The target is an acylphosphatase from an unclassified Rickettsiales bacterium: MIRKRRNLKCTIFGKVQGVGFRAWVRKNAIKKNIYGWVMNNENGTVELEANGNDYELEGFLDDLKKGSFFSTVKKVEYKYIKFRKLDNFKIVTN

The starting binder is a nanobody, numbered sequentially along its chain: DVQLQASGGGSVQAGGSLRLSCVASQNILSLNGMGWYRQVPGSQRERVALITNQVTIYAGSVEGRFTISRDNAKNSIYLQMNNLKPEDSAVYYCRAARSPSYWGQGTQVTVSS

Structure prediction before any mutation:
């Protein structure tokens, strides 16, 4: 069965900068065939957009809520957004 | 150092459009990225749109209504703002992504009900 791909936008709150979190996010995204990007925000949050099927995105969102060993994730705000094609998952430095 | 000059602000009724421009004093291809931020008095600046060589990124509140673009020959970026809402009223700032970041002077956008 072919599953429809969707786009997810997330903002992640907690101790999530300066702890290797974006690299961990990218590694998990690639493992789940998720396309998109992740970026640090100036307010201390991490922002990302992810494209994948429902199973891939559900698992990815669960991973984000747990966080990496070196991070503390207090909250994940997320919503599904309009589909757009995204490239191989990348860390955006800004 | 990079000098940034933002323009194109003004007053418009809800549902209207404005186009902001930001001219850089250096070749914008040498910058990591450029973007538009906005600020309401008493709040922190929030990113509205970012354009890099790899991606464009929009705040959720403006997605589908605003479009960031660049013109490398004119060392400029633009923000086309359609279907404007009163909550879009703010001072808009252009930013060049460097360490440290370079900021332009703001241009006021005011959207009436």

The site spans strands and loops of the target. Its Trp37 and Met39 offer a hydrophobic patch, with Lys9, Glu47, Arg84, Lys90 and the tail from Val92 to Asn94 around it. The binder meets this surface with CDR2, CDR3 and framework Arg47, which pairs with the target's Glu47. Every structure and change in binding here is computed, and none is confirmed by measurement. Our baseline is always the best design so far.

We begin with Gln54Asp+Arg95His, and the variant is predicted to bind about as strongly as the baseline. In CDR2, Asp54 rests against the target's Lys90, as glutamine did. In CDR3, His95 gives up arginine's salt bridge to target Glu42 and hydrogen bond to target Asn94, while binder Ile57 picks up target Val92. These changes may offset one another, and the baseline stays.

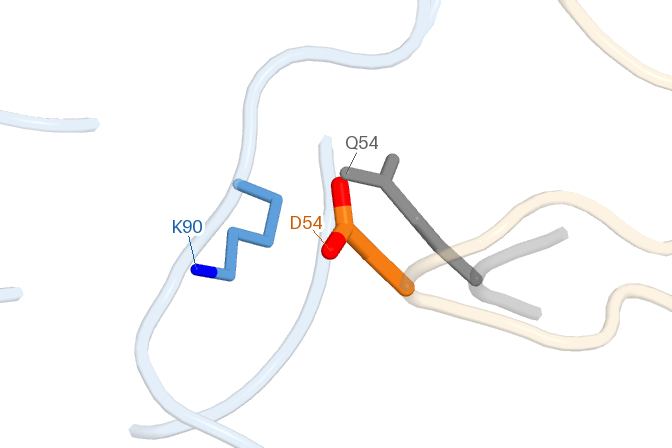
Gln54Asp beside Lys90, with the old side chain in gray, the new one in orange and target residues in blue. Dashes in these pictures mark polar contacts in a single prediction; the text counts only contacts that most of the models share.

Next, Leu50Arg+Val55Pro lowers the predicted affinity. Leu50, in CDR2, lay against the target's Met39 and Asn94, and Val55 grazed its Lys90 and Val92. The variant has no reliable pose, so we can only suspect that a charge beside methionine, or proline's backbone constraint, suits this surface poorly.

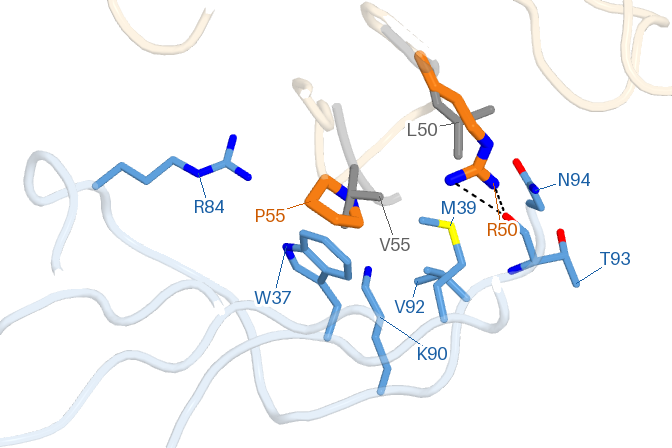
Leu50Arg+Val55Pro, with target residues including Met39, Lys90, Val92 and Asn94.

In round three, the Val55Leu+Ser101Lys variant engages the target more strongly in the model. The longer Leu55 reaches the target's Trp37, while CDR3 position 101 makes no lasting contact as either residue. The new hydrophobic packing plausibly outweighs some weakened binder contacts with the target's Lys90 and Asn94. Both edits enter the baseline.

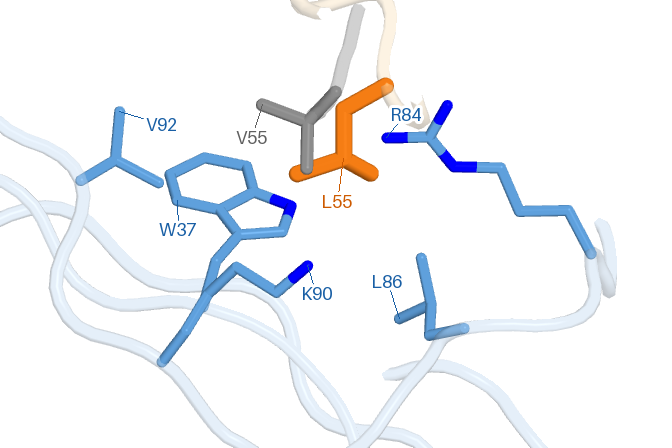
Val55Leu, with the target's Trp37, Lys90 and Val92.

Ile57Leu+Arg95Gly probably leaves the binder holding on far less tightly, by prediction. Ile57, in CDR2, sat on the target's Trp37 and Met39, whereas Arg95 only brushed its Glu42 and Asn94. No dependable pose emerges. Leucine branches differently and glycine loosens the backbone, so either could be responsible.

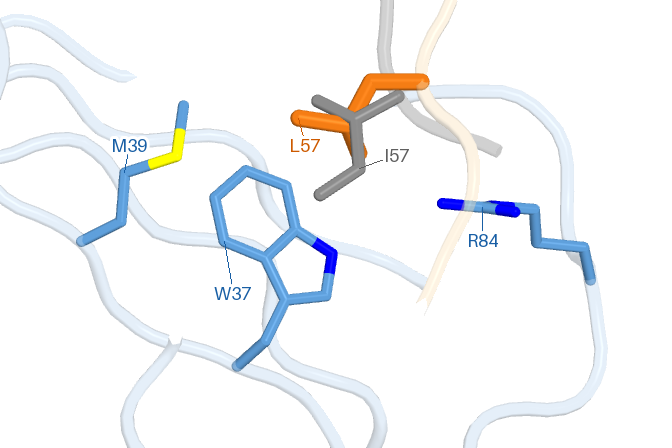
Ile57Leu, with the target's Trp37, Met39 and Arg84.

With Leu55Phe+Arg95Ala, the predicted complex is much looser than the baseline's. Phenylalanine may be too bulky where leucine met the target's Trp37, and alanine is too short for arginine's light contacts. With the pose uncertain, both explanations are guesses.

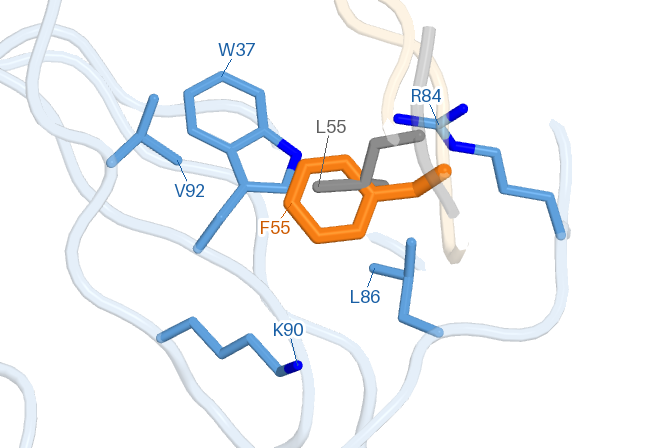
Leu55Phe, with the target's Trp37, Leu86 and Val92.

In round six, Gln54Arg+Ile57Glu makes predicted binding much weaker. Gln54 was hydrogen-bonded to the target's Lys90, and Ile57 covered its Trp37 and Met39. The variant cannot be placed reliably, but we would expect arginine to repel that lysine and glutamate to sit badly on a hydrophobic patch.

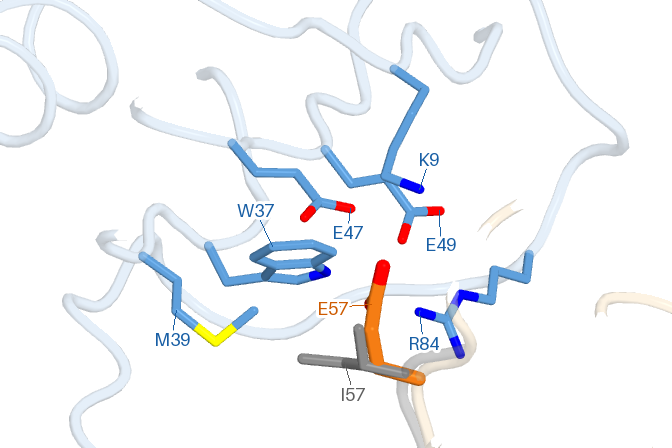
Ile57Glu laid onto the earlier design's pose, with the target's Trp37, Met39, Glu47 and Glu49.

Now take Gly33Thr+Gln54Glu, which is predicted to bind more strongly than the baseline. In CDR1, where glycine made no steady contact, Thr33 hydrogen-bonds to the backbone of the target's Thr93. Glu54 turns a hydrogen bond with target Lys90 into a salt bridge, despite the like charge of target Asp87 nearby. Binder Leu50 also takes over from Ile57 on target Met39. Either new polar contact could explain the gain, and we carry both edits forward.

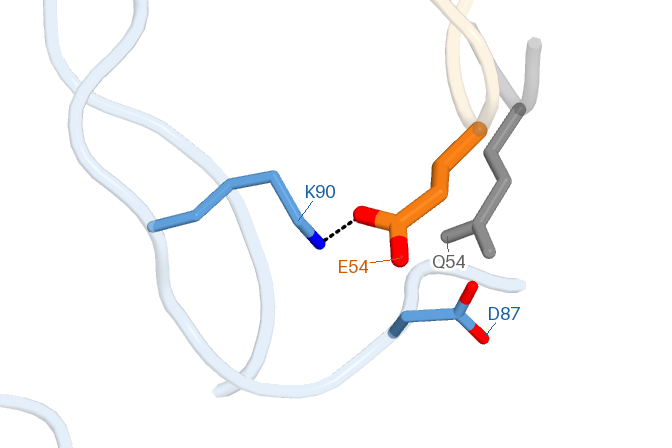
Gln54Glu, with the target's Asp87 and Lys90.

Introducing Thr56Val+Ile57Arg sharply lowers the computed affinity. Thr56, in CDR2, bonded to the target's Arg84 through its backbone, which valine could also do. Ile57 lay on the target's Trp37 and Val92, so a long, charged arginine there looks the likelier problem, though there is no trustworthy pose to check.

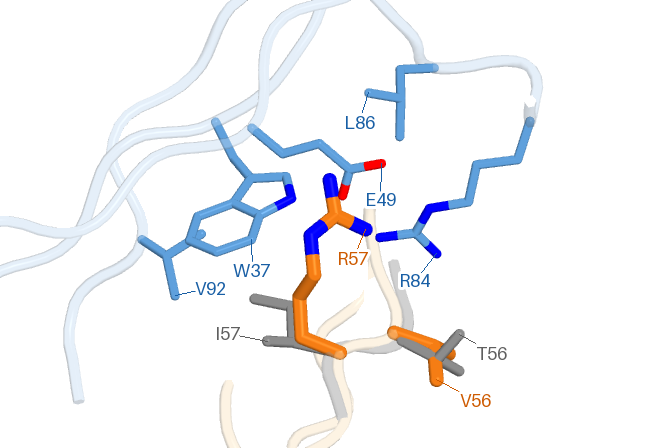
Thr56Val+Ile57Arg laid onto the earlier design's pose, with the target's Trp37, Arg84 and Val92.

In round nine, the Ile57Val+Arg95Gly variant engages the target far less strongly in the model. Valine, one carbon shorter, keeps the target's Trp37 but loses its Val92. Glycine drops the hydrogen bond that Arg95 makes to target Asn94 in this baseline. Both losses may contribute.

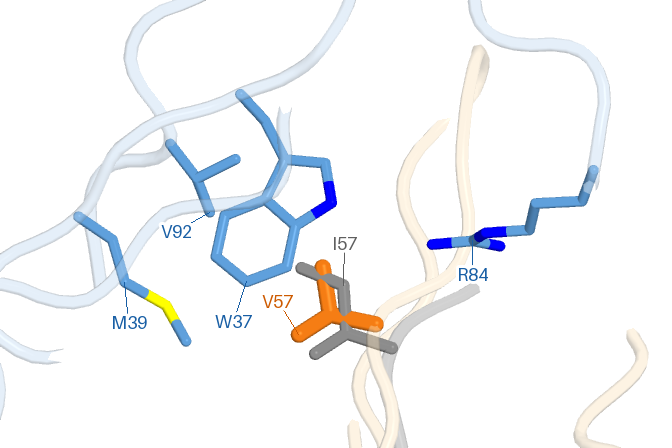
Ile57Val, with the target's Trp37, Met39 and Val92.

Thr33Gly+Thr56Ser is expected to leave the binder attached much less tightly. Ser56 preserves the backbone bond to the target's Arg84, but Gly33 forfeits the bond to its Thr93. The binder also loses Arg47's salt bridge to target Glu47 and Leu50's contact with target Met39. This suggests that Thr33 helps seat the binder, although the serine edit prevents a clean test.

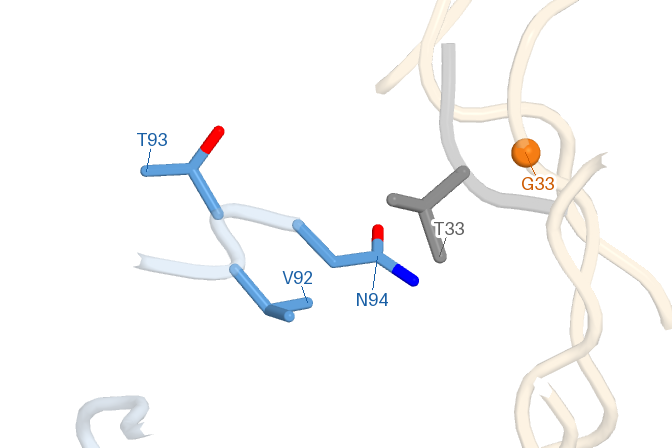
Thr33Gly, with the target's Val92, Thr93 and Asn94.

For Thr56Asp+Arg95Asn, the modelled complex is likely far looser. Asp56 keeps the backbone bond to the target's Arg84 and adds a salt bridge to it, while binder Tyr58 and Glu63 gain contacts with target Lys9. But Asn95 loses the target's Asn94, and Thr33 lets go of its Thr93. New charge pairs apparently cannot make up for releasing the tail.

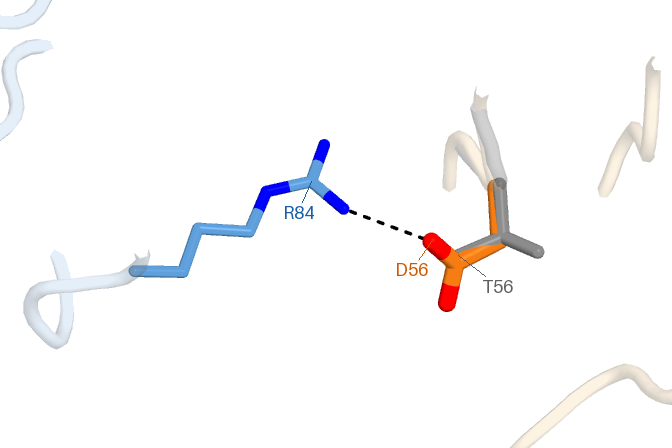
Thr56Asp, with the target's Arg84.

In round twelve, Leu55Val+Tyr58Phe makes predicted binding stronger. Back at valine, position 55 keeps leucine's contacts with the target's Trp37 and Lys90 and adds its Val92. Phe58, in CDR2, skims target Lys9 as tyrosine did, and now Arg84 too. Binder Thr33 gains target Asn94, and Ile57 regains target Met39. Valine seems to fit better in this changed setting, and the pair joins the baseline.

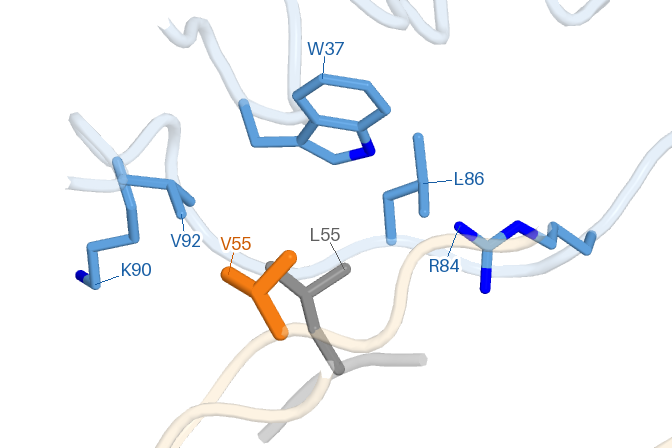
Leu55Val, with the target's Trp37, Lys90 and Val92.

The Thr33Tyr+Ile57Val variant is predicted to bind far less strongly. Tyr33 still touches the target's Asn94 but loses the bond to its Thr93, and Val57 keeps target Trp37 without Met39 or Val92. Binder Tyr37, in the framework, and Leu50 also lose target Asn94. Fresh contacts from binder Arg47 and Phe58 evidently do not compensate.

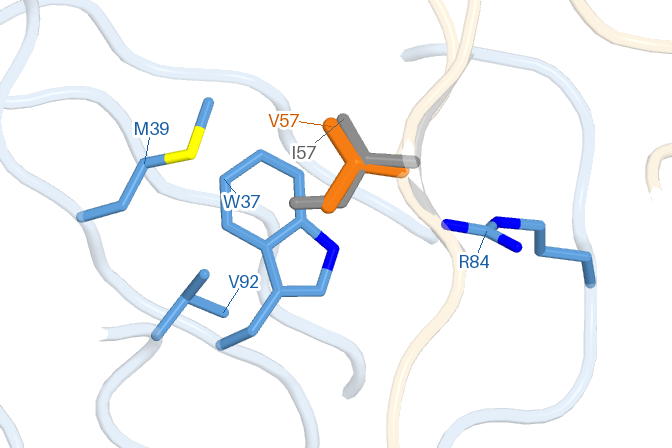
Ile57Val, with the target's Trp37, Met39, Arg84 and Val92.

Introducing Ile57Val+Ala97Leu greatly reduces the predicted affinity. This time Val57 holds the target's Trp37 and Met39 but again misses Val92. Leu97, in CDR3, touches target Asn94 as alanine did, yet binder Tyr37, Leu50 and Arg95 all lose that residue. Perhaps the larger side chain crowds them out.

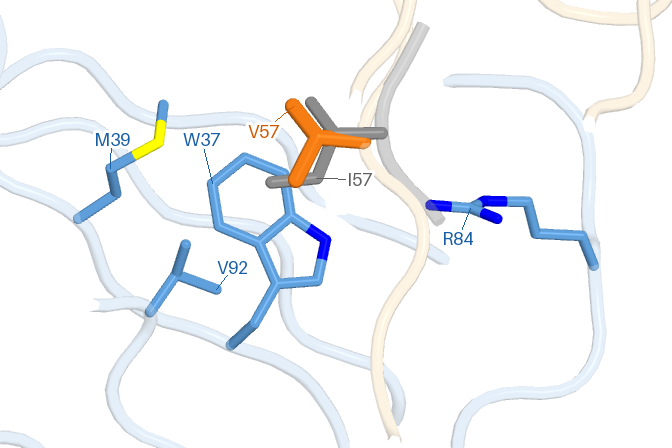
Ile57Val, shown among the target's Trp37, Met39, Arg84 and Val92.

In round fifteen, the Ile57Trp+Phe58Tyr variant engages the target much more weakly in the model. Trp57 covers the target's Trp37 and Met39 and hydrogen-bonds to its Glu47, but loses Val92. Tyr58 makes no steady contact, and binder Thr33, Tyr37 and Leu50 come away from target Asn94. Since earlier baselines carried tyrosine at 58, the bulky tryptophan is the stronger suspect.

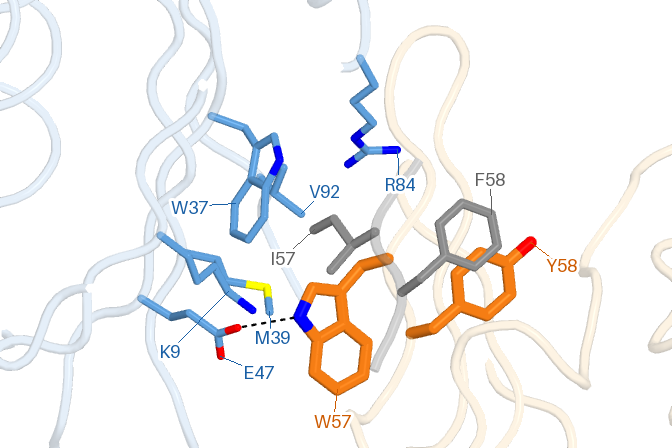
Ile57Trp+Phe58Tyr, with the target's Lys9, Trp37, Met39, Glu47 and Val92.

Phe58Asn+Ala97Pro is expected to leave the binder gripping far less tightly. Asn58 retains only a glancing contact with the target's Lys9, and Pro97 loses alanine's contact with its Asn94. Binder Glu54, Val55 and Arg95 also lose their respective links to target Lys90, Val92 and Asn94. Proline may distort CDR3, but the contacts do not separate the edits.

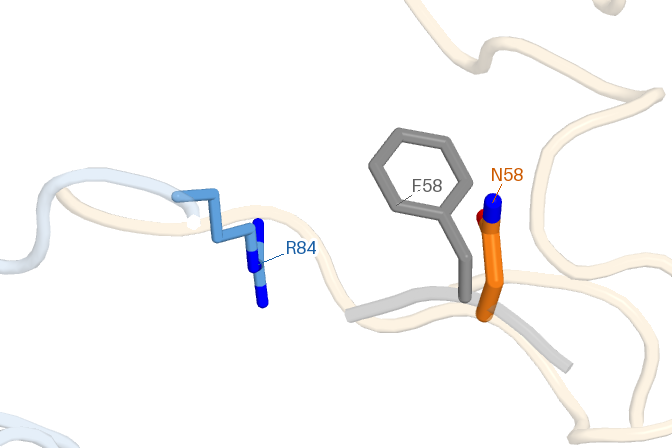
Phe58Asn, with the target's Arg84.

The best design overall is the baseline from round twelve. It differs from the start by Gly33Thr+Gln54Glu+Tyr58Phe+Ser101Lys, has a confidently modelled interface, and is predicted to bind far better.

Its sequence is: DVQLQASGGGSVQAGGSLRLSCVASQNILSLNTMGWYRQVPGSQRERVALITNEVTIFAGSVEGRFTISRDNAKNSIYLQMNNLKPEDSAVYYCRAARSPKYWGQGTQVTVSS

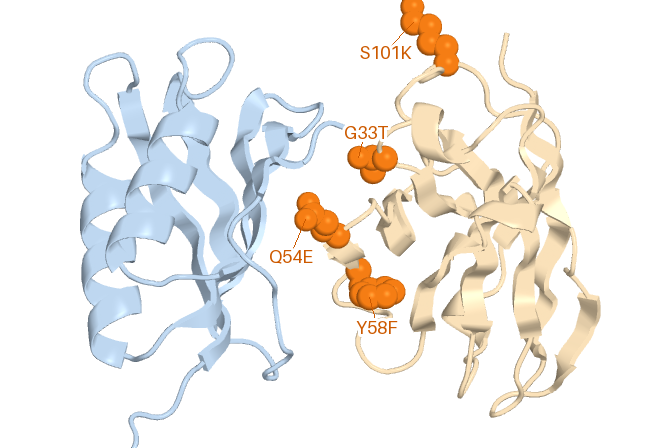
The final complex, with the target in pale blue, the binder in pale orange and side chains that differ from the start as orange spheres.

So what does this target want? Edits came in pairs, so preferences at single positions are inferences. The predictions favor aliphatic side chains over the target's Trp37, Met39 and Val92: leucine at binder position 50, valine or leucine at 55, and above all isoleucine at 57. Every variant replacing that isoleucine is predicted to bind much more weakly.

They also favor holding the target's tail, with binder Thr33 bonded to the Thr93 backbone, Tyr37 and Arg95 bonded to Asn94, and a small Ala97 alongside. Around this core, binder Glu54 pairs with target Lys90, binder Arg47 with target Glu47, and binder Thr56 bonds to target Arg84. Phe58 and Lys101 are retained without a clear role of their own.

The predictions argue against charge or extra bulk on the hydrophobic patch, a positive residue facing the target's Lys90, and proline at binder position 55 or 97. They also disfavor glycine, alanine or asparagine at 95, although histidine appears tolerated in the starting design, and any new contact that costs the hold on the target's tail.